Tuning a nanobody against ribosomal protein bL21

Our target was large ribosomal subunit protein bL21: MYAVIKTGGQQFKVKQGTILKIEKLEIEPGKKVTFKEVLIVSDGDDIQVGTPFVSKVTVEAKIISQGKGKKVHILKFRRRKHSMKQQGHRQLLTEIEIVKINA

Our starting binder was this nanobody: EVQLVESGGGLVQPGGSLTLSCAASGFTVSDNNMAWYRQAPGKKRELVAGISFDGSTKYMDSVKGRFTISRDNAKNSVYLQMNSLRAEDTAVYYCATFKLVSEDYFSENYADLWGQGTLVTVSS

Backbone model:
């Protein structure tokens, strides 16, 4: 069983036990969070696709840590002449562990 | 139809009291985090009080001891009892619910649905 959740304007494919970094949630490590914005849930051959979210499906996670993630680069491109302008930016991230998919 | 409808705003003298109501339809209040926000003219919207799915509450410092958030699960409604009102409490008050359910989490960045607001004016 897996789900696709939306958080911080991004989508993540997750299953029970998945550890991932998402856009910062100001929640203390050890606390739980339940995501209501679930785009897809799949259980073997049974796939539910939301319009935009699958009804009555939630994903529970535990906050593991708060930290900084990878540096994000913003590229600008000029027609006819390549001129790369790089802007260094470090996202604040929250590490979570997926505990349960409630389908 | 999924919506939040605020009521109970009005004009009140300093030191007075008001009770705001927020009726929810299309979802269950007790399964969600709910909050009152307010926005005074020219200011950012700010959290006033929140009530989590488990019934726990949070208040901004300036309203502690004066305001009480509560809910009535049978009426699917949230309330804000406002006592000892001051001029600085003048604002449009909004009821909100959130994309996340967690203890003590009411971030505006994760607001899902807002009511249209009810105006509270505290003036002599």
């Amino acid at each position: 069983m897996y789900a696709v959740i939306k958080t911080g304007g991004q989508q993540f494919k997750v299953k029970q036990g998945t550890i991932l970094k998402i856009e910062k949630l100001e929640i203390e490590p050890g606390k739980k969070v339940t995501f209501k914005e679930v785009l897809i849930v799949s259980d073997g051959d049974d796939i539910q696709v939301g319009t935009p979210f699958v009804s009555k499906v939630t994903v529970e996670a535990k906050i593991i840590s708060q930290g900084k993630g990878k540096k994000v680069h913003i590229l600008k491109f000029r027609r006819r002449k390549h001129s790369m302008k790089q802007q260094g930016h470090r996202q604040l991230l929250t590490e979570i562990e997926i505990v349960k998919i409630n389908a | 139809e999924v919506q939040l409808v605020e009521s109970g705003g009005g004009l009140v003298q300093p030191g007075g009291s008001l009770t705001l109501s927020c009726a929810a339809s299309g979802f269950t209040v007790s399964d969600n985090n709910m909050a009152w926000y307010r926005q005074a003219p020219g200011k950012k919207r700010e959290l006033v009080a929140g009530i989590s799915f488990d019934g726990s509450t949070k208040y901004m410092d300036s309203v502690k001891g004066r305001f009480t958030i509560s809910r009535d699960n049978a009426k699917n409604s949230v309330y804000l009892q406002m006592n000892s009102l001051r001029a600085e409490d003048t604002a449009v008050y909004y009821c909100a619910t959130f994309k996340l359910v967690s203890e003590d989490y009411f971030s505006e960045n994760y607001a899902d649905l807002w009511g249209q607001g009810t105006l509270v004016t505290v003036s002599s």

The site centred on target strand residues Lys31 to Phe35, flanked by loop residues Leu25 to Ile27, Lys36 and Glu37. The binder's CDR3 loop lay along it, pairing backbone to backbone with target Thr34 and Lys36, while Asn32 of CDR1 also hydrogen-bonded to that lysine. Numbering is sequential along each chain, with no antibody scheme applied. All structures and binding changes here were computed, and none was observed experimentally.

Step 1. On the matter of Tyr110→Arg in CDR3, predicted binding suffered badly. The tyrosine had rested against target Leu25 and hydrogen-bonded to Thr7 and the Gly8 backbone. With arginine, no reliable bound arrangement emerged, perhaps because a long, positive side chain suited this spot poorly. The starting design remained the running best.

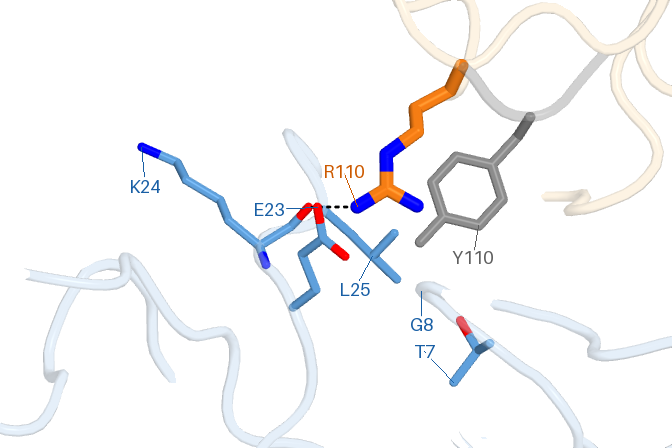
Tyr110→Arg, with the old side chain gray, the new one orange, and target residues including Thr7, Gly8 and Leu25 blue. Only one of the repeated predictions is pictured each time, with dashes for its possible hydrogen bonds; the text counts only contacts that most of the models share.

Step 2. With Phe53→Tyr introduced in CDR2, predicted affinity rose. The mutation added a hydroxyl, but neither ring made lasting contact with the target, and binder Tyr110 lost its hydrogen bond to target Thr7. The contacts therefore did not explain the gain. Tyr53 was carried forward.

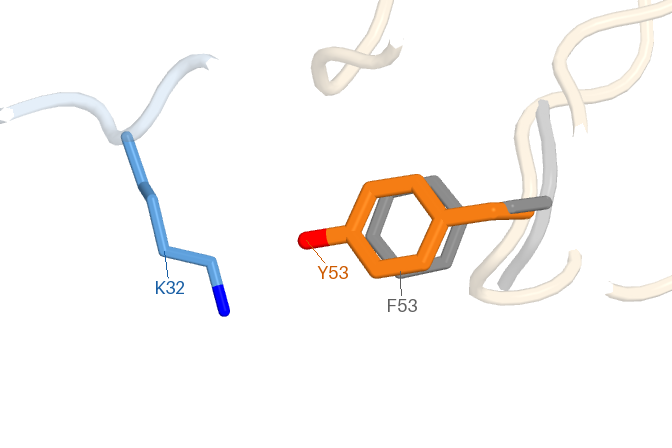
Phe53→Tyr, shown with target Lys32.

Step 3. When the binder underwent Phe98→Gly in CDR3, the complex was predicted to form far less readily. Phe98 had hydrogen-bonded through its backbone to target Lys36. Glycine could in principle do the same, yet the binder's placement became uncertain, suggesting that the ring had supported the loop's shape. Phe98 stayed.

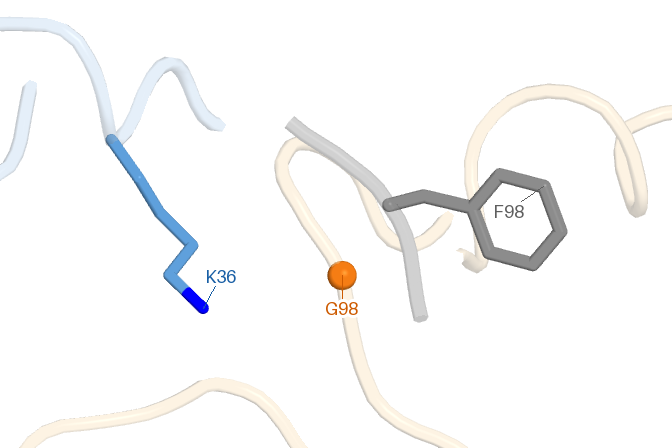
Phe98→Gly, shown with target Lys36.

Step 4. In the presence of Asp112→Tyr in CDR3, modelled binding appeared greatly diminished. The aspartate had only grazed target Lys36, yet the variant could not be docked convincingly. So faint a contact hardly explained the loss, though a bulky ring may have disturbed the loop. Asp112 was retained.

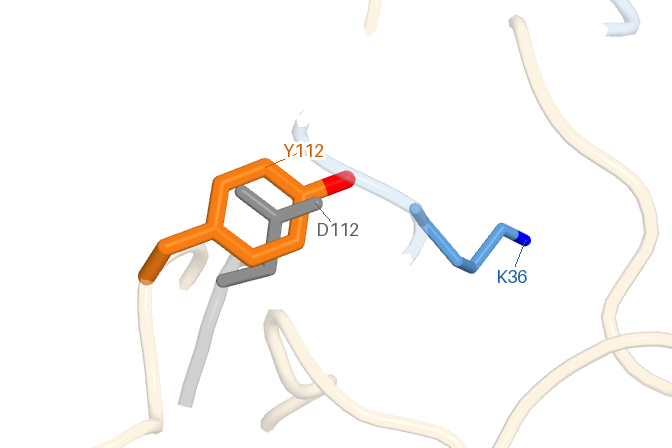
Asp112→Tyr, shown with target Lys36.

Step 5. As for Val101→Leu in CDR3, predicted binding improved. Leucine preserved the backbone pairing with target Thr34 and the packing against Lys36, and its longer side chain also leaned on Thr34, plausibly covering the strand better. Binder Tyr105 reached target Leu25 and binder Tyr110 regained its bond to Thr7, although binder Ser102 let go of target Lys32 and Val33. Leu101 joined the running best.

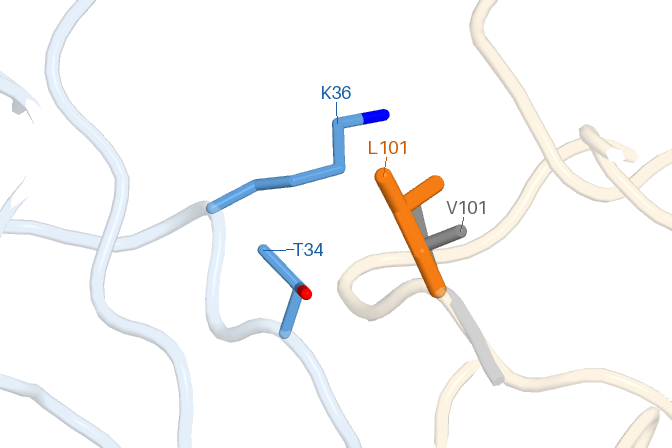
Val101→Leu, shown with target Thr34 and Lys36.

Step 6. With Phe98→Gln introduced, computed affinity fell sharply. The backbone hydrogen bond to target Lys36 disappeared, and glutamine found no stable contact in its place. Like glycine, this flexible polar residue probably could not position the backbone as the ring had. The mutation was dropped.

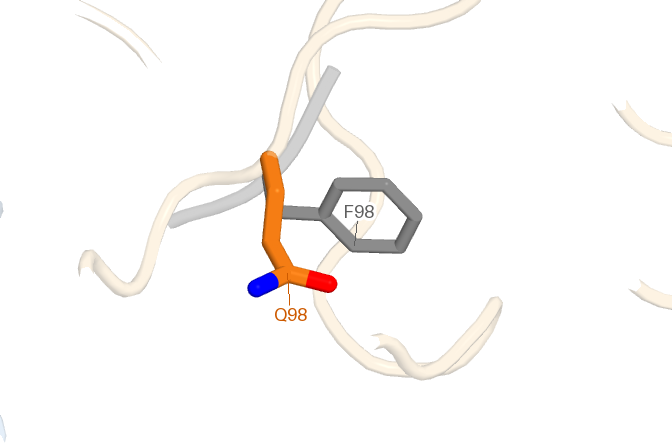
Phe98→Gln, with no target residue near enough to draw.

Step 7. When the binder underwent Tyr105→Asp in CDR3, the complex was expected to form much less readily. The tyrosine had lain across target Leu25, Glu26 and Ile27, whereas the variant had no dependable fit. A short acid seemed a poor partner for hydrophobic residues flanking a glutamate. Tyr105 stayed.

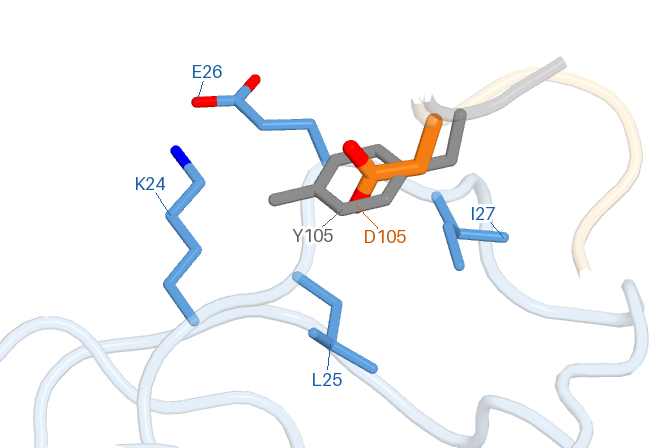
Tyr105→Asp, shown with target Lys24, Leu25, Glu26 and Ile27.

Step 8. In the presence of Tyr105→Val, predicted binding appeared much weaker. Valine still touched target Ile27 but missed Leu25 and Glu26. Binder Ser102 and Tyr110 gained hydrogen bonds to the target backbone at Lys32 and Lys24 respectively, while the bond to target Thr7 went. Hydrophobicity without the ring's reach was apparently insufficient, and the running best stood.

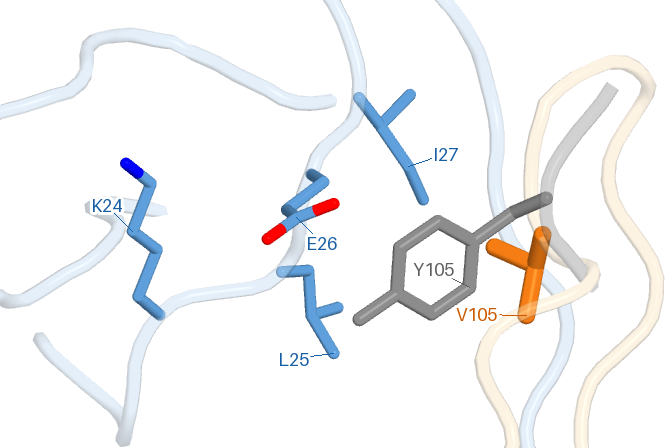
Tyr105→Val, shown with target Lys24 through Ile27.

Step 9. On the matter of Leu101→Gln, modelled binding suffered. Glutamine kept the backbone pairing and the contact with target Lys36, but no longer packed against Thr34. Binder Ser102 recovered its contacts, while Tyr105 lost target Leu25 and Tyr110 lost target Thr7. This echoed the valine arrangement, suggesting that leucine's nonpolar, branched tip mattered. Leu101 remained.

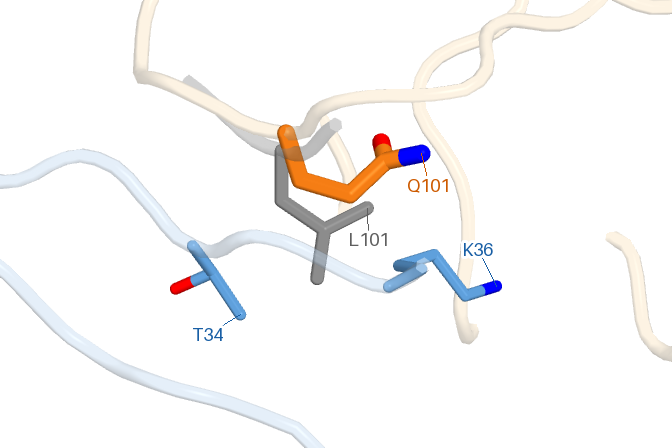
Leu101→Gln, shown with target Thr34 and Lys36.

Step 10. With Tyr110→Glu introduced, predicted affinity rose. Glutamate still lay against target Leu25 but gave up the hydrogen bonds to Thr7 and Gly8. Given the arginine result, negative charge may have suited this lysine-rich site, although no new salt bridge appeared to support that reading. Glu110 was carried forward.

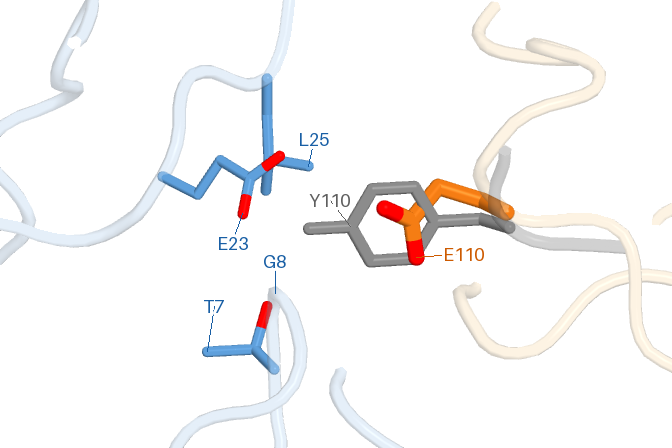
Tyr110→Glu, shown with target Thr7, Gly8, Glu23 and Leu25.

Step 11. When the binder underwent Lys99→Pro in CDR3, the complex was predicted to assemble far less readily. Lys99 had paired backbones with target Lys36 and rested against Glu37. Proline, with its constrained ring and missing amide hydrogen, probably disrupted that pairing, and no trustworthy binding geometry was found. Lys99 was kept.

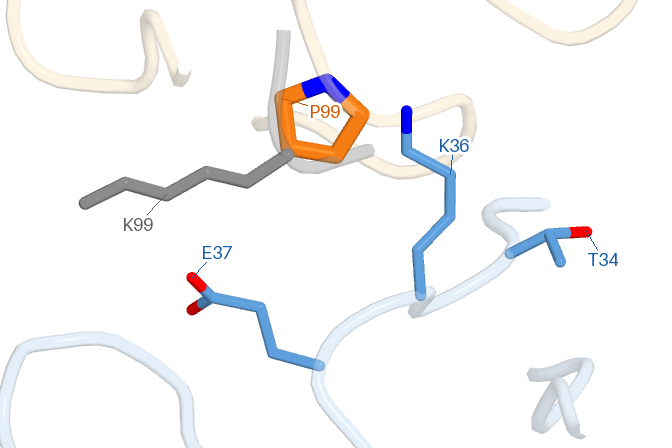
Lys99→Pro, overlaid on the earlier design's pose, with target Thr34, Lys36 and Glu37.

Step 12. In the presence of Tyr105→Trp, computed binding appeared severely diminished. By now the tyrosine was hydrogen-bonding to the backbone of target Glu26 as well as covering Leu25 to Ile27. Tryptophan left the binder's position unresolved, suggesting that tyrosine's size or hydroxyl mattered beyond aromatic character. The mutation was discarded.

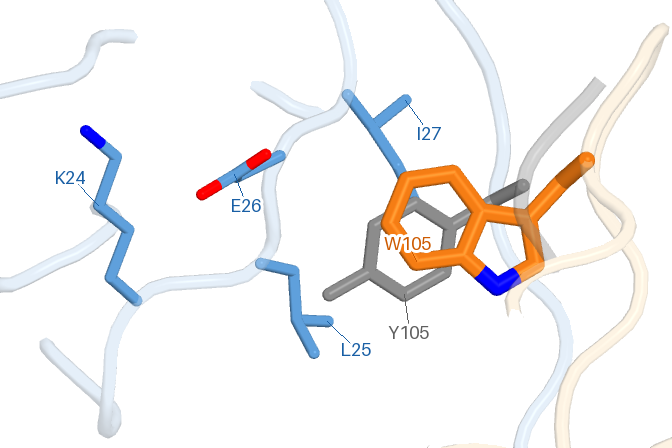
Tyr105→Trp, shown with target Lys24 through Ile27.

Step 13. As for Glu103→Ala in CDR3, predicted binding suffered heavily. The salt bridge to target Lys31 vanished, and alanine made no persistent contact. Binder Tyr105 also slipped off target Leu25, though binder Ser102 regained target Lys32 and Val33. The lost charge pair was the likeliest cause, and Glu103 stayed.

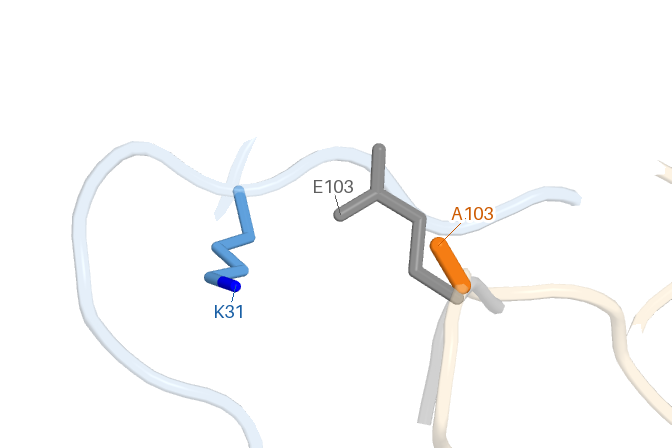
Glu103→Ala, shown with target Lys31.

Step 14. With Asp54→Ser introduced in CDR2, modelled affinity rose. Neither residue engaged the target consistently, but the salt bridge to target Lys31 passed from binder Glu103 to Asp104. Removing the charge may have acted indirectly, by a route the contacts did not reveal. Ser54 entered the running best.

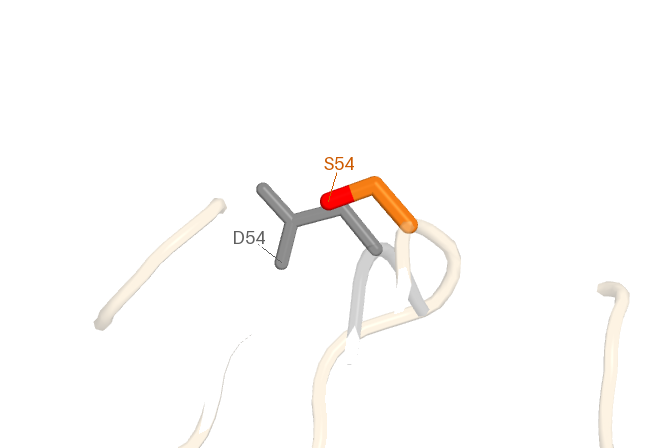
Asp54→Ser, with no target residue near enough to draw.

Step 15. When the binder underwent Leu101→Val, the complex was expected to form far less readily. Backbone pairing and contact with target Lys36 survived, but packing against Thr34 did not. Binder Asp104 lost its salt bridge, Tyr105 its hydrogen bond, and Glu110 its contact with target Leu25, while Ser102 regained its bond to target Lys32. Leucine, which seemed to seat the whole loop, was retained.

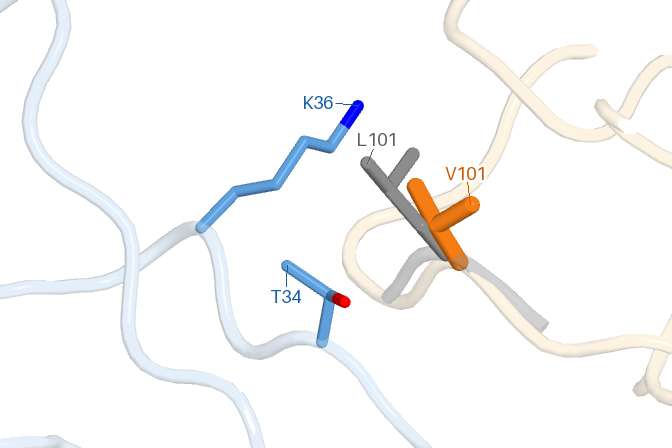
Leu101→Val, shown with target Thr34 and Lys36.

Step 16. In the presence of Leu101→His, predicted binding appeared greatly reduced. Histidine maintained pairing and packing with target Thr34 but lost Lys36. Binder Ser102 again bonded to target Lys32, while the Asp104 salt bridge and Tyr105 hydrogen bond disappeared. A flat, polar ring apparently could not span the surface as leucine did, so Leu101 stayed.

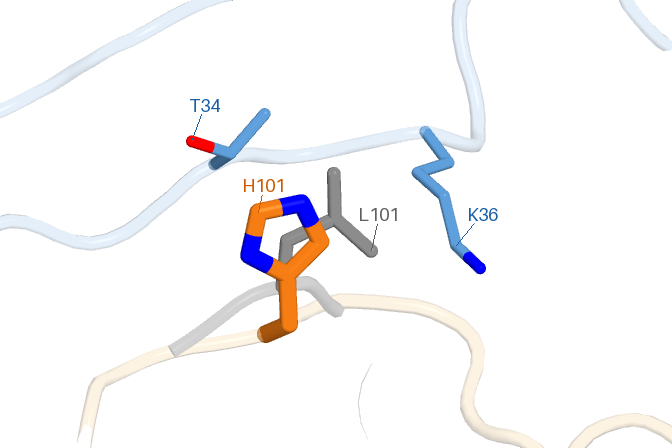
Leu101→His, shown with target Thr34 and Lys36.

The overall best came from step 14 and carried Phe53→Tyr, Asp54→Ser, Val101→Leu and Tyr110→Glu. Its interface was modelled with confidence, and its predicted binding was far better than at the start.

Its sequence was: EVQLVESGGGLVQPGGSLTLSCAASGFTVSDNNMAWYRQAPGKKRELVAGISYSGSTKYMDSVKGRFTISRDNAKNSVYLQMNSLRAEDTAVYYCATFKLLSEDYFSENEADLWGQGTLVTVSS

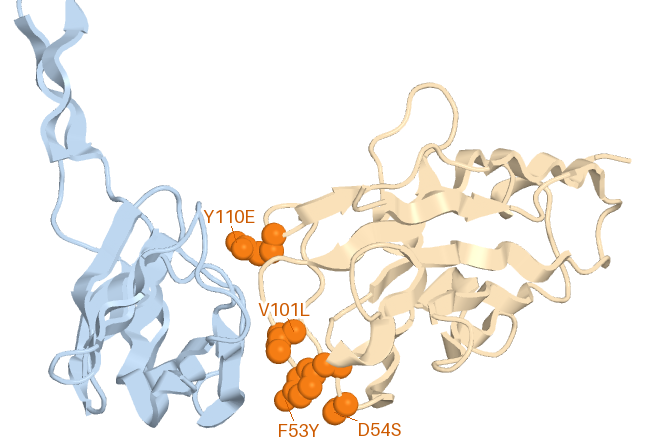
The final complex, with the target pale blue, the binder pale orange, and side chains that differ from the start as orange spheres.

So what did this target want? The predictions favored a CDR3 whose backbone at Lys99 and Leu101 paired with target Lys36 and Thr34, while the intervening Leu100, never varied, covered target Leu25, Val33 and Phe35. Leucine was preferred at binder position 101, where it alone among the residues tried packed against both Thr34 and Lys36. The predictions also favored phenylalanine at 98, tyrosine at 105 across target Leu25 to Ile27, acids at 103 and 104 within reach of target Lys31, and glutamate at 110. Binder Tyr53 and Ser54 helped for less clear reasons.

They argued against proline at 99, glycine or glutamine at 98, alanine at 103, smaller or larger replacements for Tyr105, arginine at 110 and tyrosine at 112. Extra hydrogen bonds did not guarantee better predicted binding, which seemed to depend more on how the whole loop fitted.